# Varying a nanobody against a bacterial PqqD family protein

The target is a bacterial protein of the PqqD family.

Target sequence: MKPVIDLNAVCEKSPDVIAREIEDEILIVPLVAGIGDADDELYTLNETGQAIWQALDGRRTLNEVAALLAEEFDAPLDEVNTDVLGFTVELTGRGILVAKS

Starting nanobody: EVQLLESGGGEVQPGGSLRLSCAASGFTFSRSDMSWYRQAPGKQREWVSTISKFGSTKYAESVKGRFTISRDNAKNTLYLQMSSLRAEDTAVYYCARRINFVAPVADVDDNFVWGQGTLVTVKP

Predicted complex (target, then binder):
């Protein structure tokens, strides 16, 4: 059963993926079956996704992640909240992120 | 419908400067990461620079220190200021938007919206 993802959630990068920076990309390599949409697929993140990915530490709530990013980039908090939620929902649905509770 | 329209290309002498523009419509520009790519004759399209919706910038090593990406969210416009131009910078320059936060590598090119391009020619 998938947990409900909201701004109070804490999410971490799955221990079953490796992330590599290559030029303008972060390449995500699943290490086990069941991560992602199909076996043997590799994933990339857009630039916004990369910023969020790098801020996820498994300790901060999504609200705290969004606040850090909004301050760092002088961006509207409500827009960053929407992006962090959308990113997190998408990646947890693929097993690339996991919710802690 | 998402549309990207580049302009500002032209002929320039080595060491010269040009400023490229990309007018964007059909999406919320201020909430999008935007990139410049280029394609020289007979070569594959290569990444030049990216500016995130948050304003952070990245550059290909070949253009660092010579090119500056910027955006004006009030005008829905992406810019590339090019200076110290060299013959190897001759290419069609494309404005690009990547749609999703995450994409399979096999599908990543389908995740882009591209402009029609603007030609930059640096005379030998």
């Amino acid at each position: 059963m998938k947990p409900v993802i909201d701004l109070n959630a804490v999410c971490e990068k799955s221990p079953d993926v490796i992330a590599r920076e290559i030029e303008d990309e972060i390449l995500i390599v699943p290490l086990v079956a069941g991560i992602g949409d199909a076996d043997d697929e590799l994933y990339t993140l857009n630039e916004t996704g990369q910023a969020i990915w790098q801020a996820l530490d498994g300790r901060r709530t999504l609200n705290e992640v969004a606040a850090l990013l909004a301050e760092e980039f002088d961006a509207p908090l409500d827009e960053v909240n929407t992006d962090v939620l959308g990113f997190t929902v998408e990646l947890t649905g693929r097993g690339i992120l996991v919710a802690k509770s | 419908e998402v549309q990207l329209l580049e302009s500002g290309g032209g002929e320039v002498q080595p060491g010269g400067s040009l400023r490229l523009s990309c007018a964007a419509s059909g999406f919320t520009f201020s909430r999008s990461d935007m990139s410049w790519y280029r394609q020289a004759p007979g070569k594959q399209r290569e990444w030049v620079s990216t500016i995130s919706k948050f304003g952070s910038t990245k550059y290909a090593e070949s253009v660092k220190g010579r090119f500056t990406i910027s955006r004006d969210n009030a005008k829905n416009t992406l810019y590339l200021q090019m200076s110290s131009l060299r013959a190897e910078d001759t290419a069609v320059y494309y404005c690009a938007r990547r749609i999703n936060f995450v994409a399979p590598v096999a599908d990543v090119d389908d995740n882009f919206v591209w402009g029609q391009g603007t030609l930059v020619t640096v005379k030998p």

The site combines a strand around Y43 to L45, loop residue N46, and helical surfaces that include T48, F73 and the acidic E47 and D83. Numbering is sequential along each chain and follows no antibody scheme.

All structures and changes in binding described here are predictions, not measurements. Each round makes one or more swaps in the parent sequence, the best design so far, and is judged against it.

## Round 1: R31G+D33I+K58N

In CDR1, R31 forms a salt bridge with target D83, and D33 hydrogen-bonds to target T48 and the backbone of E47 and T48. In CDR2, K58 hydrogen-bonds to target Q50.

The variant scores far below the parent sequence and yields no reliable pose. Lost polar contacts are a likely cause, but no single swap can be blamed.

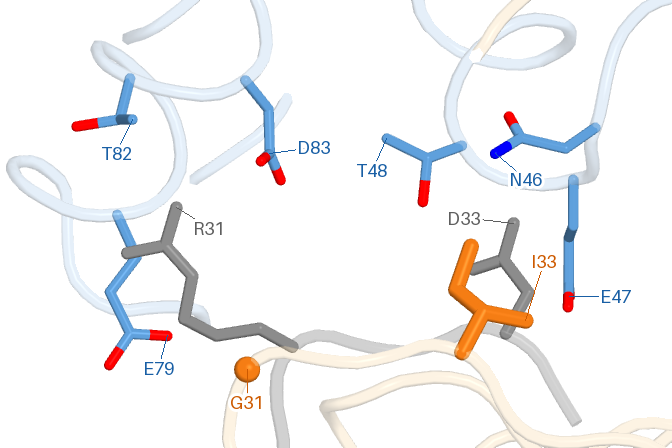
D33I and R31G near target E47, T48 and D83, with old side chains gray, new ones orange and target residues blue. Only one of the repeated predictions is pictured each time, with dashes for its possible hydrogen bonds; a bond that most other predictions lack is treated as absent in the text.

## Round 2: D33K

This swap changes only binder D33, the partner of target E47 and T48.

The result is far inferior by the score, with no dependable placement on the target. Aspartate can accept hydrogen bonds from backbone amides at the start of a helix, a role that the long, positive lysine probably cannot fill.

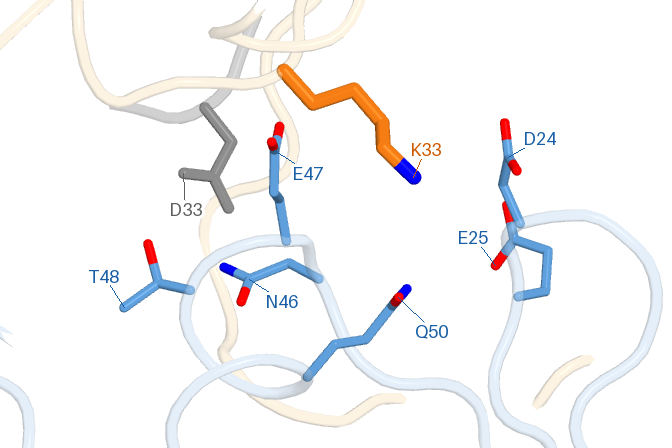
D33K beside target N46, E47 and T48.

## Round 3: F54W

F54 in CDR2 rests against target T48, A51, F73 and V80.

Tryptophan scores above phenylalanine and enters the parent sequence. It keeps those contacts, reaches target I52, L69 and A75, and hydrogen-bonds to D83. The larger ring seems to fill this mostly nonpolar pocket better while offering its NH to the acid at the rim.

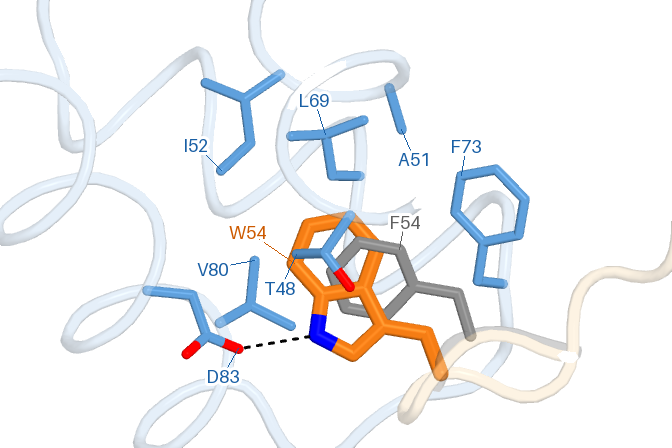
F54W among target I52, L69, F73 and D83.

## Round 4: W54V

Binder W54 spans the pocket from target T48 to F73 and bonds to D83.

With valine, the design falls far below the parent sequence in score and has no credible pose. Valine is hydrophobic but presumably too short to stand in for either aromatic ring.

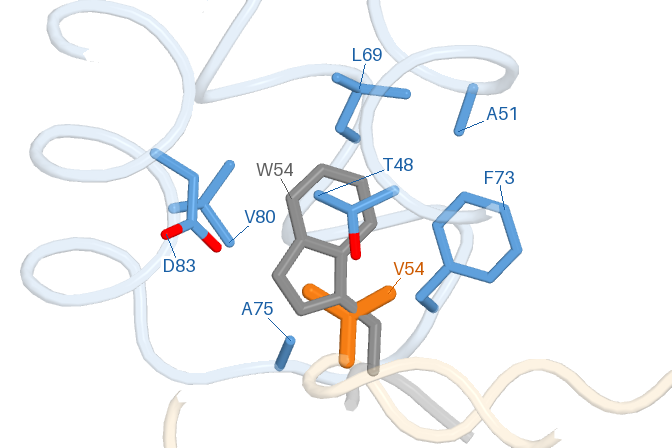
W54V facing target T48, F73, V80 and D83.

## Round 5: W54R+N100R+V102A

Two CDR3 residues change along with the pocket-filling W54. N100 bonds through its backbone to target N46, and V102 lies against target Y43, L45, E90 and L91.

This combination is far inferior by the score, and its complex cannot be modelled with confidence. A charge in the pocket and reduced packing at position 102 could both contribute, though the effects are not separated.

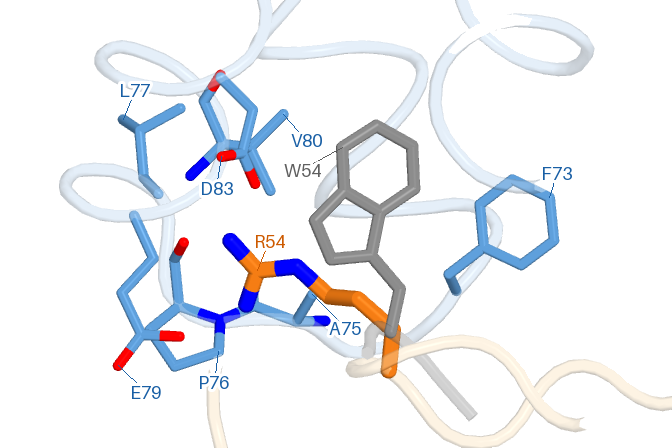
W54R, laid onto the earlier design's pose, near target F73, V80 and D83.

## Round 6: P104V

P104 in CDR3 leans on target Y43.

The score is about level, so proline stays. Valine touches target E41 and Y43, and binder V102 gains contact with target R94. The proline ring appears dispensable when another compact, nonpolar side chain replaces it.

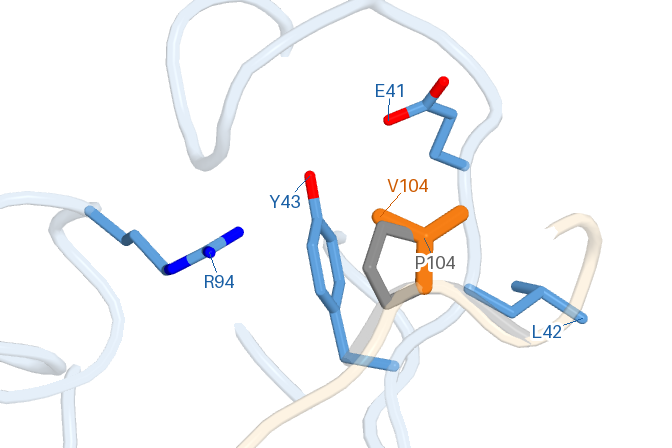
P104V with target E41, Y43 and R94.

## Round 7: S52R

The small S52 in CDR2 sits against target E47.

Arginine scores below the parent sequence. It touches E47 and bonds to its backbone without forming a salt bridge, while binder K58 loses its bond to target Q50. The added bulk may disturb its neighbors, so a nearby acid does not guarantee a benefit from positive charge.

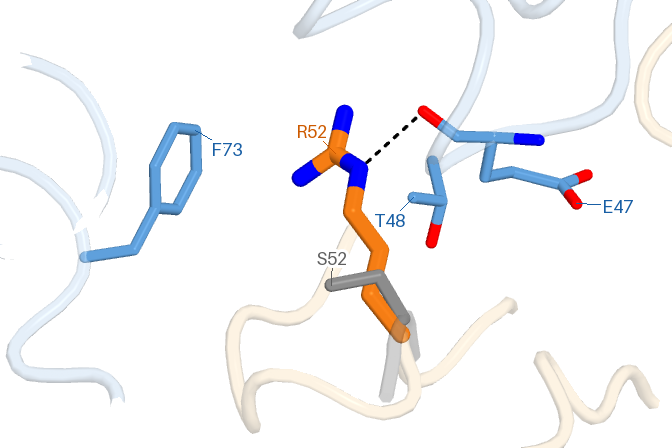
S52R near target E47, T48 and F73.

## Round 8: V105F

V105 in CDR3 pairs its backbone with that of target L42 and contacts L42 and Y43.

The two designs score about alike, and valine is retained. Phenylalanine preserves the backbone bond and meets target L27, L42 and T44, apparently trading one adequate packing arrangement for another.

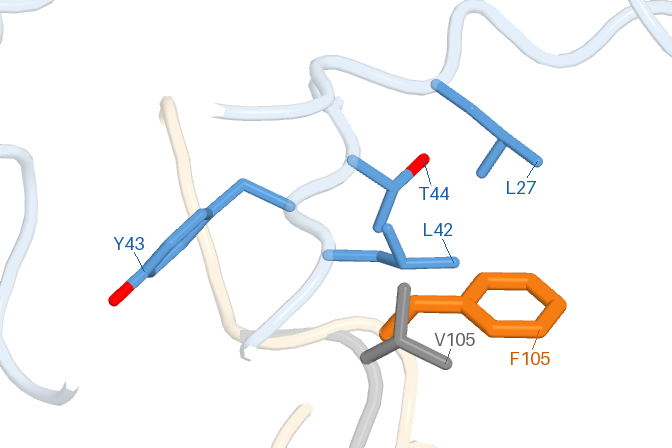
V105F alongside target L27, L42, Y43 and T44.

## Round 9: D33R+K53I+S56V

Binder D33 bonds to target E47 and T48. In CDR2, K53 touches target T48 and forms a salt bridge with D83, while S56 contacts target F73.

The variant scores far below the parent sequence, with no trustworthy pose. Reversing the charge at position 33 might suffice, as in round 2, but the other swaps may add to the cost.

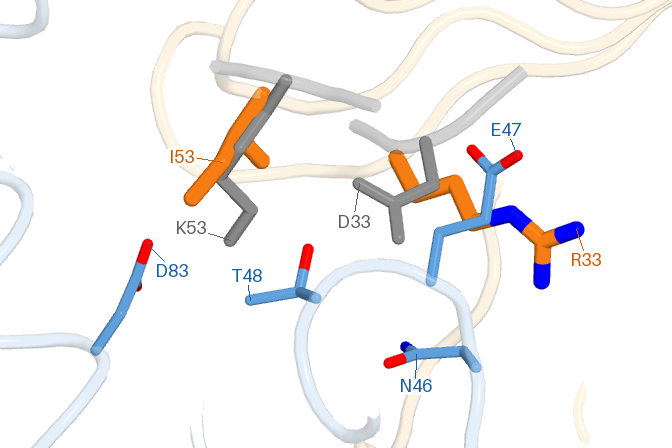
D33R and K53I around target E47, T48 and D83.

## Round 10: V108N

V108 in CDR3 rests on target T44.

The score hardly moves, and the swap is not kept. Asparagine only grazes T44, suggesting that this contact contributes little.

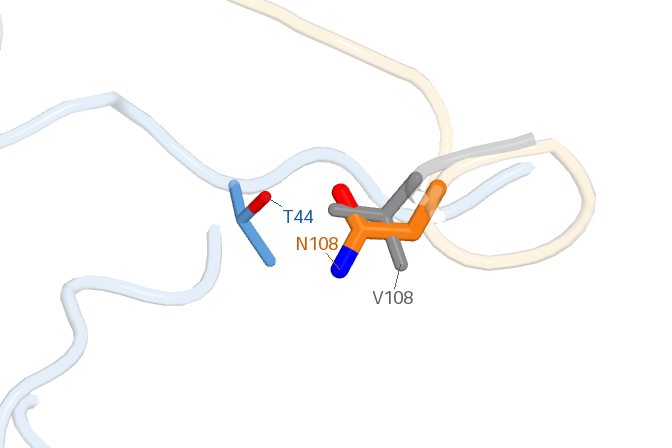
V108N next to target T44.

## Round 11: A103P

A103 in CDR3 hydrogen-bonds backbone to backbone with target T44.

Proline is far inferior by the score. A backbone bond to T44 survives, but binder R98 loses its bond to target L45, and binder F101 its contact with target G86. New bonds from binder D33 and V102 to target N46 and R94, respectively, do not compensate. Proline lacks an amide hydrogen and restricts the backbone, which probably strains the strand pairing.

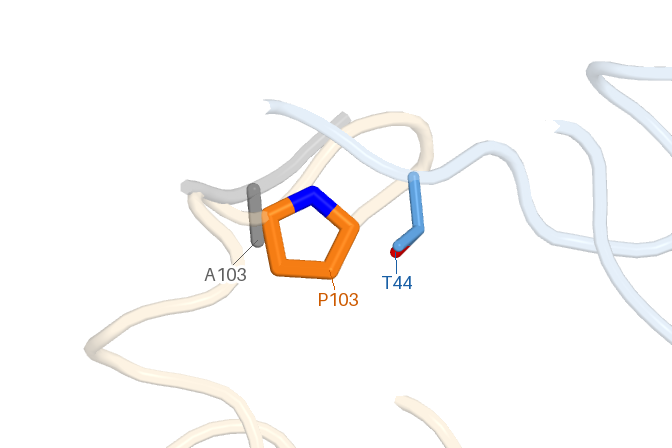
A103P opposite target T44.

## Round 12: D33N+R98H+I99Y

Binder D33 bonds to target E47 and T48. In CDR3, R98 forms a salt bridge with target E25, bonds to the L45 backbone and touches N46, which binder I99 only brushes.

The combination is superior by the score and becomes the parent sequence. Y99 lies against target L45 and N46 and hydrogen-bonds to N46. N33 keeps only a bond to T48, and H98 scarcely reaches N46. Binder F101 gains target G49 and I52, while binder W47 and K58 lose D24 and Q50, respectively. This round alone cannot show which swap helps.

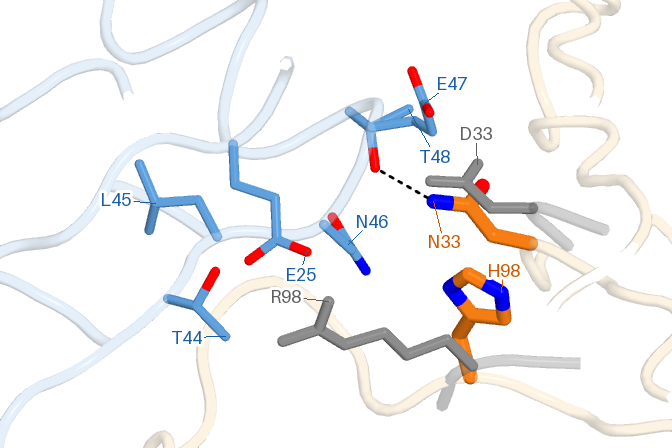
D33N and R98H with target E25, L45, N46 and T48.

## Round 13: V105E

Binder V105 lies along target L42, Y43 and T44, with a backbone bond to L42.

Glutamate scores far below valine, and no convincing pose emerges. Since phenylalanine is tolerated, the likely problem is charge rather than size: this patch is partly nonpolar and adjoins the acidic target E41.

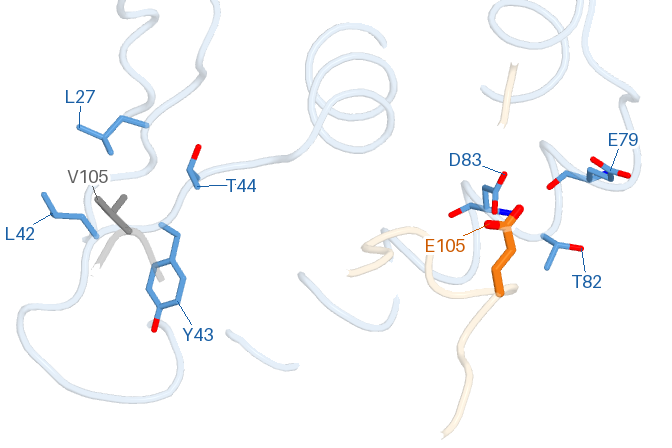
V105E, laid onto the earlier design's pose, with target L42, Y43 and T44.

## Round 14: N33D

Binder N33, which bonds only to target T48, returns to aspartate.

This variant scores above the parent sequence and replaces it. The bonds to the E47 and T48 backbone return, although binder F101 gives up target G49 and I52. A negative charge probably suits the start of this helix better than a neutral amide. Round 12 thus seems to gain despite D33N, showing how a favorable combination can hide a costly swap.

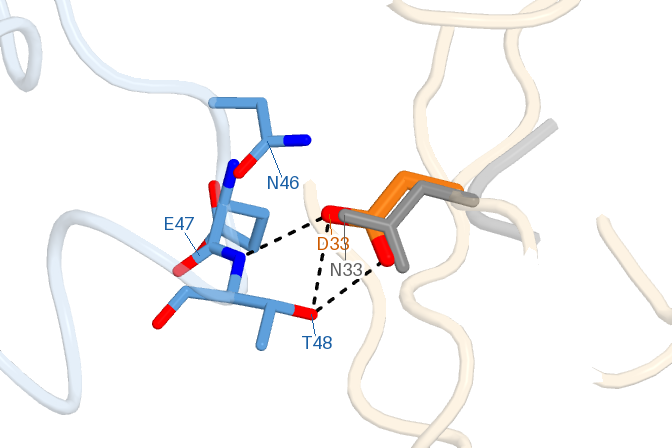
N33D beside target N46, E47 and T48.

## Round 15: Y99I

Binder Y99, which contacts target L45 and bonds to N46, returns to isoleucine.

The score is about the same, so tyrosine stays. I99 makes no lasting contact. Binder R31 and F101 pick up target E79 and E90, respectively, and binder V105 loses T44.

Tyrosine's contacts therefore seem to add little. This variant differs from the round 3 design only by R98H, which points to histidine as the useful swap in round 12. The contacts do not explain why.

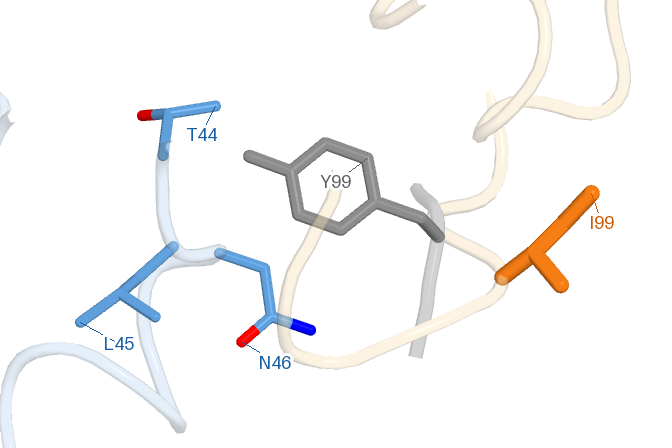
Y99I near target T44, L45 and N46.

## Round 16: R31D+Y99T+V102A

Binder R31 pairs with target D83, and Y99 with target L45 and N46. Binder V102 nestles among target Y43, L45, E90, L91 and R94.

By the score, the variant is far inferior. D31 has no stable partner, and T99 and A102 only skim the target. Binder D33 gains contact with target N46, while V105 loses T44. Given the tolerance at position 99 in round 15, the lost salt bridge and smaller side chain at 102 are likelier causes, though neither is tested alone.

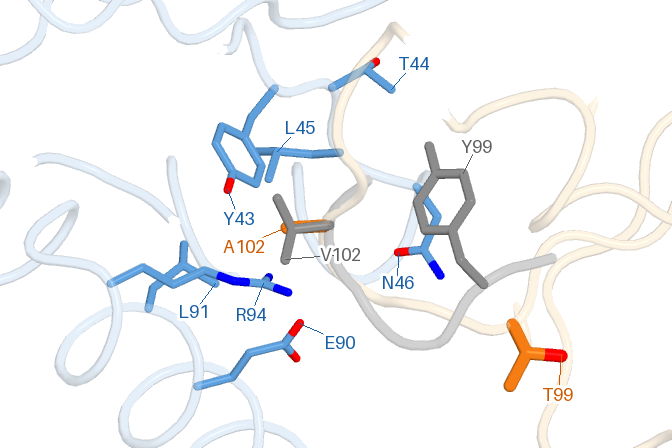
V102A and Y99T among target Y43, L45, N46 and L91.

## What the target wants

The best design comes from round 14. It carries F54W+R98H+I99Y, scores far above the start and has a confidently predicted interface.

Final sequence: EVQLLESGGGEVQPGGSLRLSCAASGFTFSRSDMSWYRQAPGKQREWVSTISKWGSTKYAESVKGRFTISRDNAKNTLYLQMSSLRAEDTAVYYCARHYNFVAPVADVDDNFVWGQGTLVTVKP

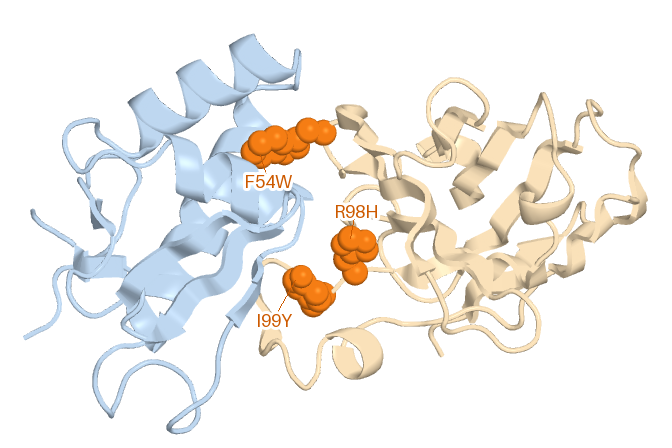
The whole final complex, with the target pale blue, the binder pale orange and side chains that differ from the start as orange spheres.

The predictions favor a large aromatic at binder position 54, with tryptophan the best tried, filling the pocket by target F73 and bonding to D83. They favor aspartate at 33, facing the backbone of target E47 and T48, and apparently histidine over arginine at 98. Binder R31 and K53 keep salt bridges to target D83, though their individual worth is untested.

In the modelled complex, CDR3 follows target L42 to N46 through backbone bonds, with nonpolar packing from binder F101, V102 and V105. Position 105 accepts valine or phenylalanine, and positions 99, 104 and 108 each tolerate the single swap tried.

The predictions argue against a positive charge at 33, arginine at 52, a small side chain at 54, proline at 103 and an acid at 105. Shrinking V102 is also suspect, although that evidence comes only from combined swaps.